# Mutating a nanobody against DksA

The target is the RNA polymerase-binding transcription factor DksA from Pseudomonadota.

Target sequence: MSPLQLEYFRQQLLQWREDLVEESKQTIENLKDEVRDVGDEAERATRETENSLELRTRDRYRKLISKIDSTLKRVDSGDYGYCVDTGEEIGLDRLSARLTAERTLDAQERWEHLQKQMGD

Starting nanobody, numbered sequentially: QVQLQESGGGLVQAGGSLRLSCAASGSTSDFFRMGWYRQAPGKQRELVAHSTRSGRTTYADSVKGRFTISRDNAKNTVYLQMNSLKPEDTAVYYCNALDIGEDGEANQYWGQGTQVTVSS

Backbone model:
Amino acid sequence: MSPLQLEYFRQQLLQWREDLVEESKQTIENLKDEVRDVGDEAERATRETENSLELRTRDRYRKLISKIDSTLKRVDSGDYGYCVDTGEEIGLDRLSARLTAERTLDAQERWEHLQKQMGD
Amino acid sequence: QVQLQESGGGLVQAGGSLRLSCAASGSTSDFFRMGWYRQAPGKQRELVAHSTRSGRTTYADSVKGRFTISRDNAKNTVYLQMNSLKPEDTAVYYCNALDIGEDGEANQYWGQGTQVTVSS
């Protein structure tokens, strides 16, 4: 992977991270806006369901931010773009589809297939 | 599998308008971000506009004030209203979507592209 290709993916990862951080702020603001006392039990149950969905969304964003930060360390260390199982290049098409990918598609499928066999 | 289908491209005179649509199928998740990229012959693919799940928008400087992105989250559909079209807007326009799963894994999807040609 060339220095220009690494910088392209680094900037995409940073852009994703920024979008996630900003969206996480909106999730927090939604929860604060729903702090008002609600006397109707049907309205309270609906609000609690909505808050649960927002918290799960915030959790997904935090998990991806953590994976992006780990991936950025791999960019800095020179390990980004190489399969953790085989050491071969993951490929630009796969990385463009899944910026945080750690395996080639073949290695991922092989790993999942072996898990099926061992699970028998 | 997730499939993105663009429509609305075509030939138009300078100063004219087009509205692009992109419908996603095969997904059960809300897309974190949907948007449009474009690629002219001999040039790299560039961002045109994104819209996040919360409705936050980002535009390339070259299209600000002329293009408007909108989305219908219930239909998993994103739109690009292109006004005051110029010959330099001629490109293949690609739909783009970013999905974040419950495990924090992210996938980026691309459409096949729709041609927009702006004649003088």

Every structure and every shift in binding here comes from computation, not experiment.

## Round 1: A106->R

What happens when A106->R puts a long, charged side chain into CDR3? The modelled interface deteriorates, so the starting design remains the reference, the best design so far. Alanine rests against the target's W16 and L64, while arginine keeps W16 but trades L64 for L99. This hydrophobic spot probably suits a compact, nonpolar residue.

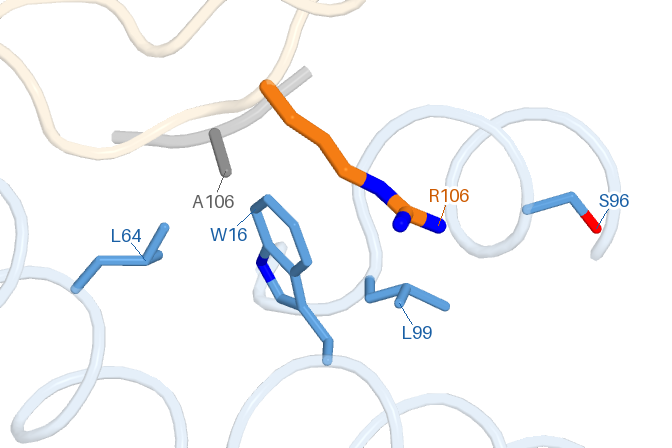
A106->R, with the old side chain gray, the new one orange, and target residues W16, L64, S96 and L99 blue. The close-ups each come from a single predicted structure, whose polar contacts are dashed; the description keeps to bonds found in a majority of the models.

## Round 2: G104->F

Does a ring in CDR3, through G104->F, make a difference? Predicted binding hardly moves, and the reference stands. Glycine grazes the target's R60, K63 and L64, whereas phenylalanine lies against R60 and K63. The binder's E105 loses its salt bridge to target R98, which may offset the gain.

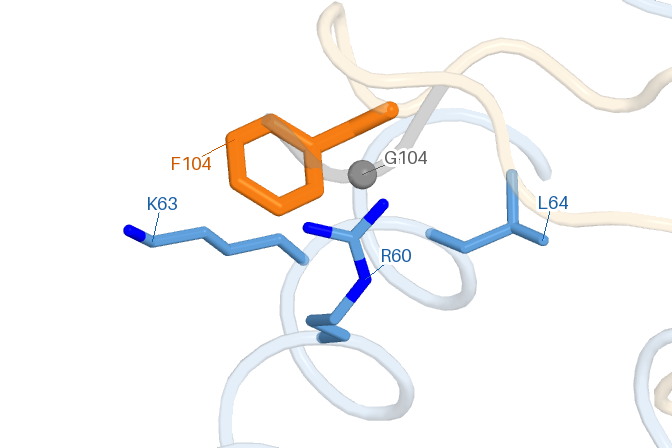
G104->F beside target R60, K63 and L64.

## Round 3: S54->A, L98->D, A106->V

How do S54->A in CDR2 and L98->D and A106->V in CDR3 fare together? The modelled interface holds level, so none is kept. Alanine gives up serine's hydrogen bonds to target E23. Position 98 still meets target W16, position 106 still meets W16 and L64, and new packing elsewhere may compensate.

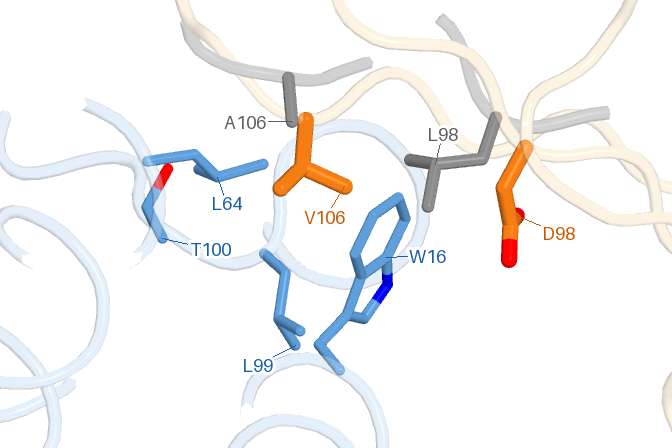
A106->V and L98->D among target W16, L64, L99 and T100.

## Round 4: N107->P

What does proline do to CDR3 in N107->P? It is predicted to boost binding, and this variant becomes the reference. Asparagine only brushes the target's A97 and R98, while proline settles against R98. The binder's H50 and W110 also gain hydrogen bonds, to target D19 and the S96 backbone respectively. Proline's restricted backbone may help position the loop.

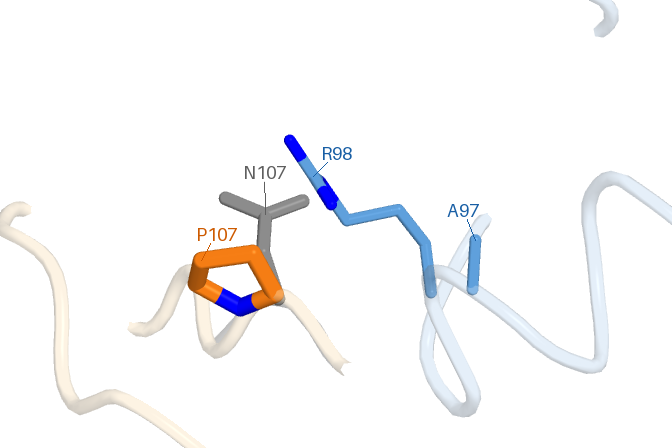
N107->P next to target A97 and R98.

## Round 5: R53->Y

Can tyrosine stand in for arginine in CDR2, as R53->Y? By the model, the variant is less likely to bind, and R53 stays. Arginine hydrogen-bonds to target Y61, but tyrosine finds no lasting partner, and the binder's H50 loses hold of target Q15 and D19. Together these losses plausibly explain the decline.

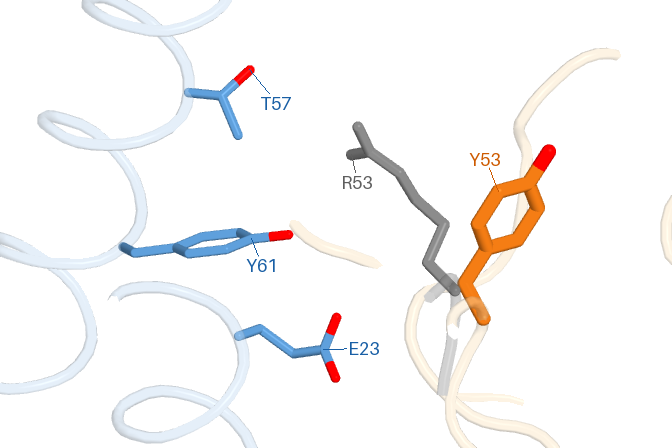
R53->Y with target E23, T57 and Y61.

## Round 6: P107->W

What if P107->W enlarges the side chain at 107? Predicted binding is about the same, so proline remains. Both residues lean on target R98. The hydrogen bonds from the binder's H50 and W110 disappear while others form from its R56 and D103, apparently an even exchange.

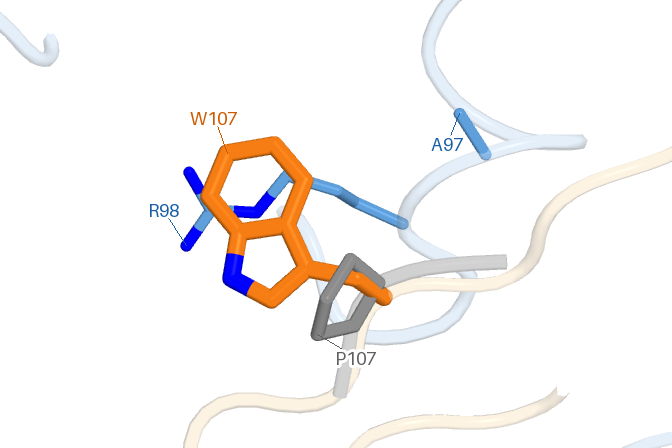
P107->W beside target A97 and R98.

## Round 7: R53->L, S54->D, R56->Y

How does CDR2 respond to R53->L, S54->D and R56->Y? The trio is predicted to diminish binding sharply and is dropped. The original residues bond to the target's Y61, E23 and D19 respectively, but the variant cannot be placed reliably. Removing two positive charges and adding a negative one near acidic residues is a likely cause, though no single mutation can be blamed.

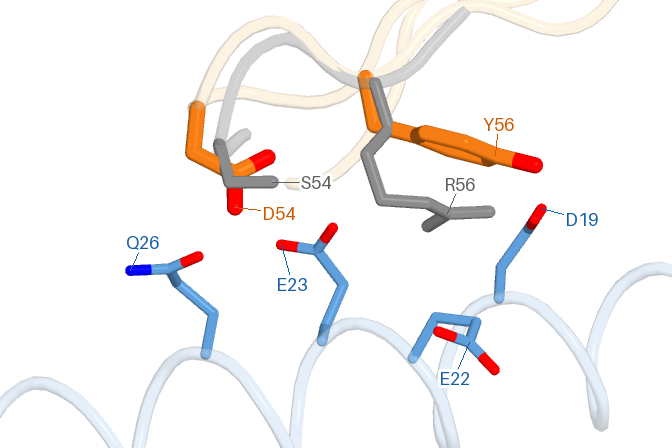
R56->Y and S54->D laid onto the reference pose, near target D19, E22, E23 and Q26.

## Round 8: F32->I, R53->I, G101->T

What follows from one mutation per loop, F32->I, R53->I and G101->T? The nanobody is far less likely to bind, by the model, and the reference holds. Beforehand, F32 nestles among target D19, L20, E23 and Y61, R53 bonds to Y61, and G101 skims R60. Afterwards the binding position is too uncertain to read contacts from.

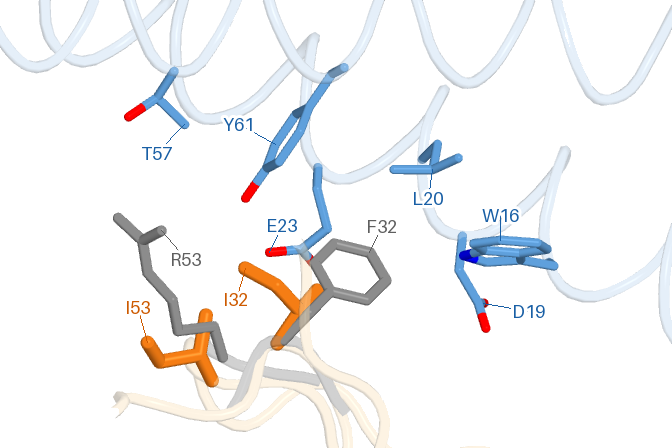
F32->I and R53->I overlaid on the reference pose, with target D19, L20, E23 and Y61.

## Round 9: F32->Y

How much does one hydroxyl matter, added to CDR1 by F32->Y? The modelled interface deteriorates severely, so phenylalanine stays. No dependable arrangement emerges for the variant. Perhaps the site between target L20 and Y61 has no room for the extra polar group.

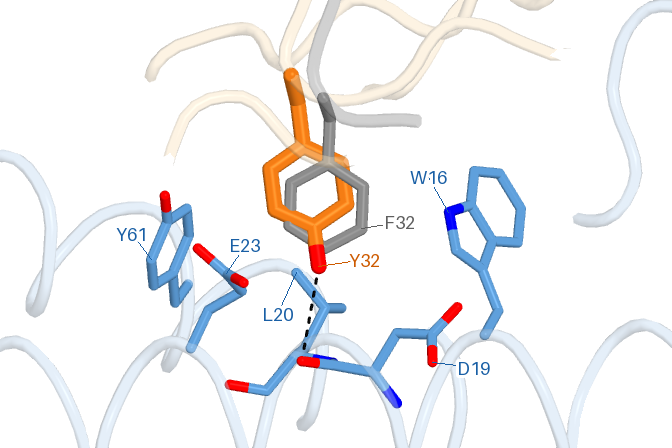
F32->Y amid target W16, D19, L20, E23 and Y61.

## Round 10: F32->I, G104->Q, A106->P

Where does F32->I lead alongside G104->Q and A106->P? The set is predicted to diminish binding and is discarded. Isoleucine keeps phenylalanine's partners except target D19, glutamine reaches target W111, and proline preserves alanine's packing. The binder's H50 and E105 lose their bonds to target D19 and K67, so the cost may be shared.

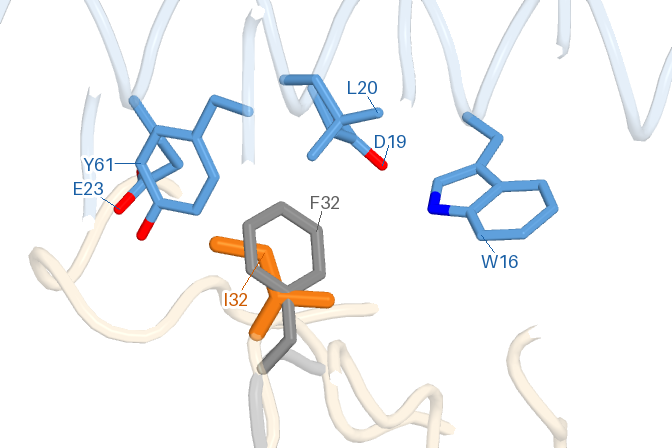
F32->I among target W16, D19, L20, E23 and Y61.

## Round 11: T58->V

Does swapping a hydroxyl for a methyl in CDR2, with T58->V, register? The modelled interface improves, making this the reference. Threonine sits at the edge of target Q15 and D19, while the similarly shaped valine fits against Q15. Its nonpolar surface may suit glutamine's methylene groups.

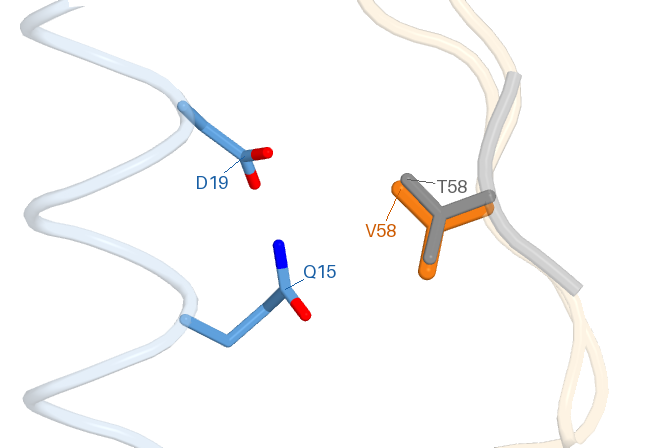
T58->V near target Q15 and D19.

## Round 12: V58->A

And if V58->A shortens that side chain? Binding becomes much less likely, by the model, and valine is retained. Alanine loses the packing on target Q15 and makes no stable contact. Its short reach probably matters, although that loss hardly explains so large a drop.

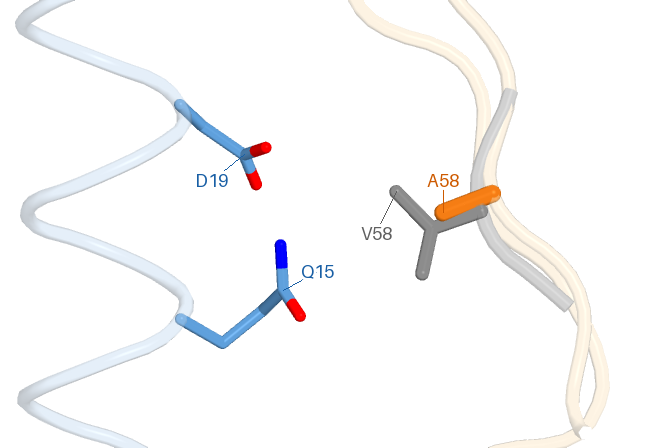
V58->A with target Q15 and D19.

## Round 13: V58->P, G101->R, P107->A

What is the net effect of V58->P, G101->R and P107->A? Predicted binding stays roughly level, and the reference is unchanged. Proline loses target Q15, arginine approaches the like-charged target R98 where glycine grazed R60, and alanine still touches R98. Gains elsewhere, including a salt bridge from binder R56 to target E23, may balance the drawbacks.

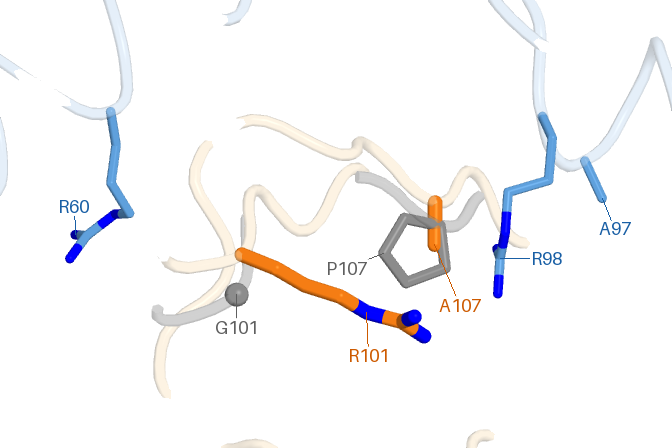
P107->A and G101->R with target R60, A97 and R98.

## Round 14: R33->L, V58->I, Q108->N

How do R33->L, V58->I and Q108->N play out across the three loops? The design is more likely to bind, by the model, and all three enter the reference. Leucine replaces a salt bridge to target D19 with packing, while isoleucine only skims target Q15 and D19. Asparagine keeps glutamine's hydrogen bonds to the target backbone at S96 and A97 and adds contact with W16. The framework's Y37 and R45 also reach target Y8. Credit belongs to the combination.

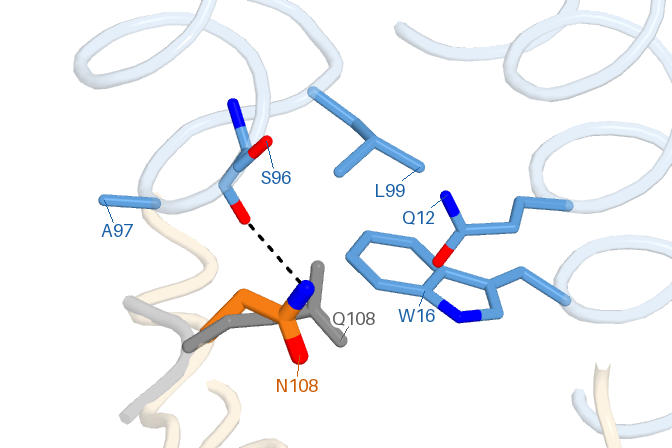
Q108->N beside target W16, S96 and A97.

## Round 15: R53->I, S54->Y, L98->V

What comes of R53->I, S54->Y and L98->V? The modelled interface is neither better nor worse, so none carries forward. Isoleucine removes a positive charge that now sits near target R60. Tyrosine exchanges serine's side-chain hydrogen bond for packing on target E23, Q26 and T27, and valine maintains contact with W16. The binder's R56 loses its salt bridge to E23, possibly cancelling any benefit.

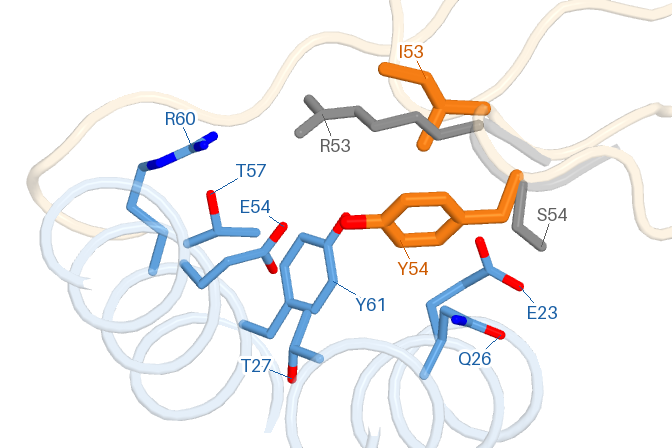
S54->Y and R53->I near target E23, Q26, T27, R60 and Y61.

## Round 16: G101->A

Is CDR3 sensitive to the methyl added by G101->A? Predicted binding is essentially unchanged, and glycine stays. Either residue merely brushes target R60, and the neighbouring acidic residues of the binder trade some polar contacts for others.

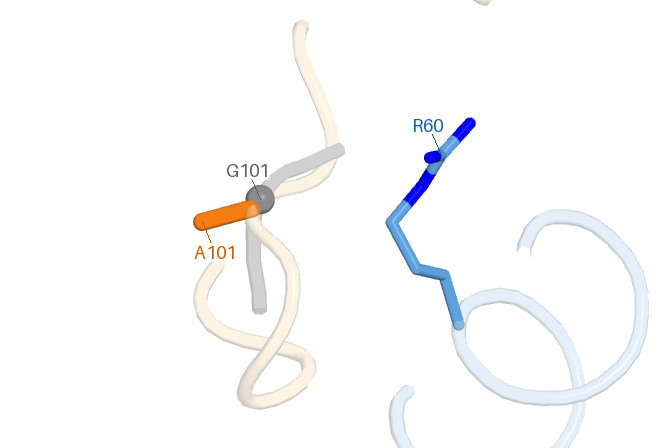
G101->A next to target R60.

## Round 17: G104->A

What about the same substitution further along, G104->A? The variant is about as likely to bind, by the model, and is not adopted. Glycine's glancing contacts give way to packing against target K67, seemingly too little to matter.

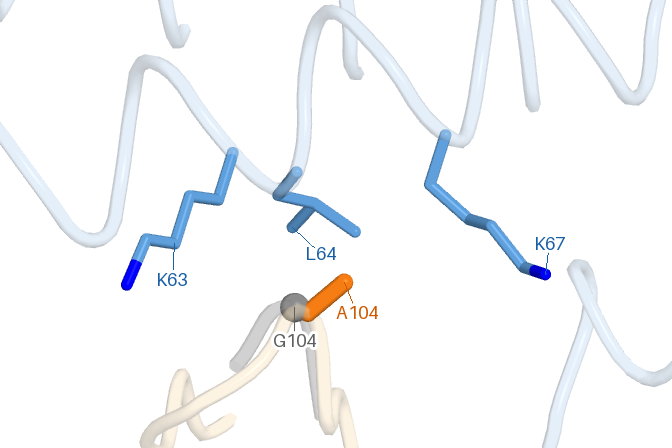
G104->A beside target K63, L64 and K67.

## Round 18: I58->L

Does moving a branch point, with I58->L, alter anything? The modelled interface holds steady, so isoleucine remains. Leucine sits more fully against target Q15, but the binder's L33 loses its packing on target D19.

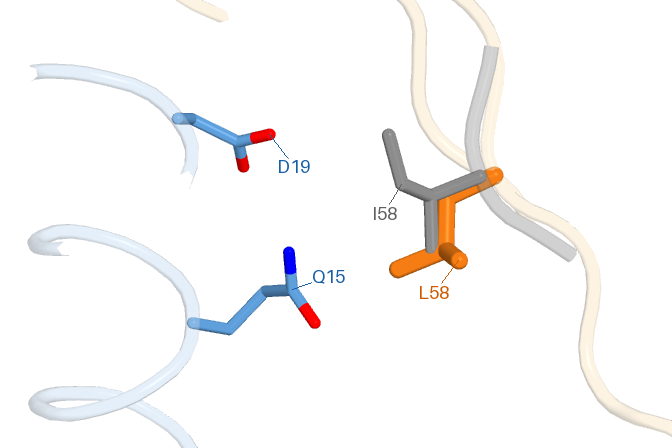
I58->L near target Q15 and D19.

## The resulting design and what DksA wants

The best design is the reference from round 14, carrying R33->L, T58->I, N107->P and Q108->N. By the model, it is far more likely to bind than the start, and its interface is predicted with confidence.

Its sequence: QVQLQESGGGLVQAGGSLRLSCAASGSTSDFFLMGWYRQAPGKQRELVAHSTRSGRTIYADSVKGRFTISRDNAKNTVYLQMNSLKPEDTAVYYCNALDIGEDGEAPNYWGQGTQVTVSS

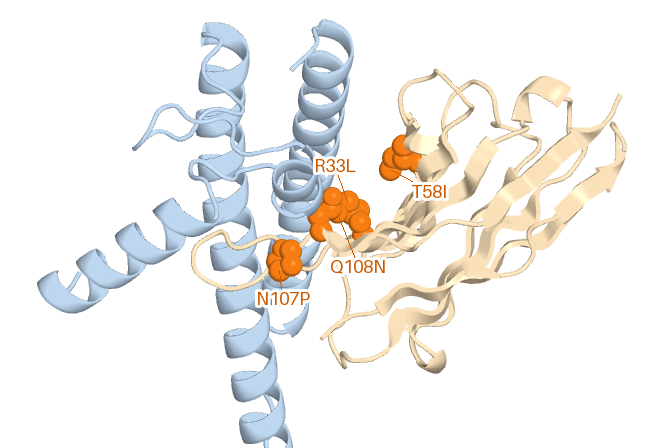
The whole complex, with the target pale blue, the binder pale orange, and side chains that differ from the start as orange spheres.

The predictions favor a hydrophobic centre, with the binder's F32 against target L20 and Y61, its L98 on W16, and its I100 and a compact residue at 106 on L64. Around the target's acidic D19 and E23, they favor hydrogen-bond donors and positive charge, supplied by the binder's H50, T52, S54 and R56.

At binder position 58, valine, isoleucine and leucine all fare well. Proline at 107 helps against target R98, though tryptophan does about as well, and the binder's N108 and W110 hydrogen-bond to the nearby target backbone. Enlarging the binder's G101 or G104 brings no predicted gain.

The models argue against replacing the binder's F32, even with tyrosine, and against alanine at 58, tyrosine at 53 or arginine at 106. Making CDR2 more acidic also looks unfavorable, though that evidence comes only from combined mutations.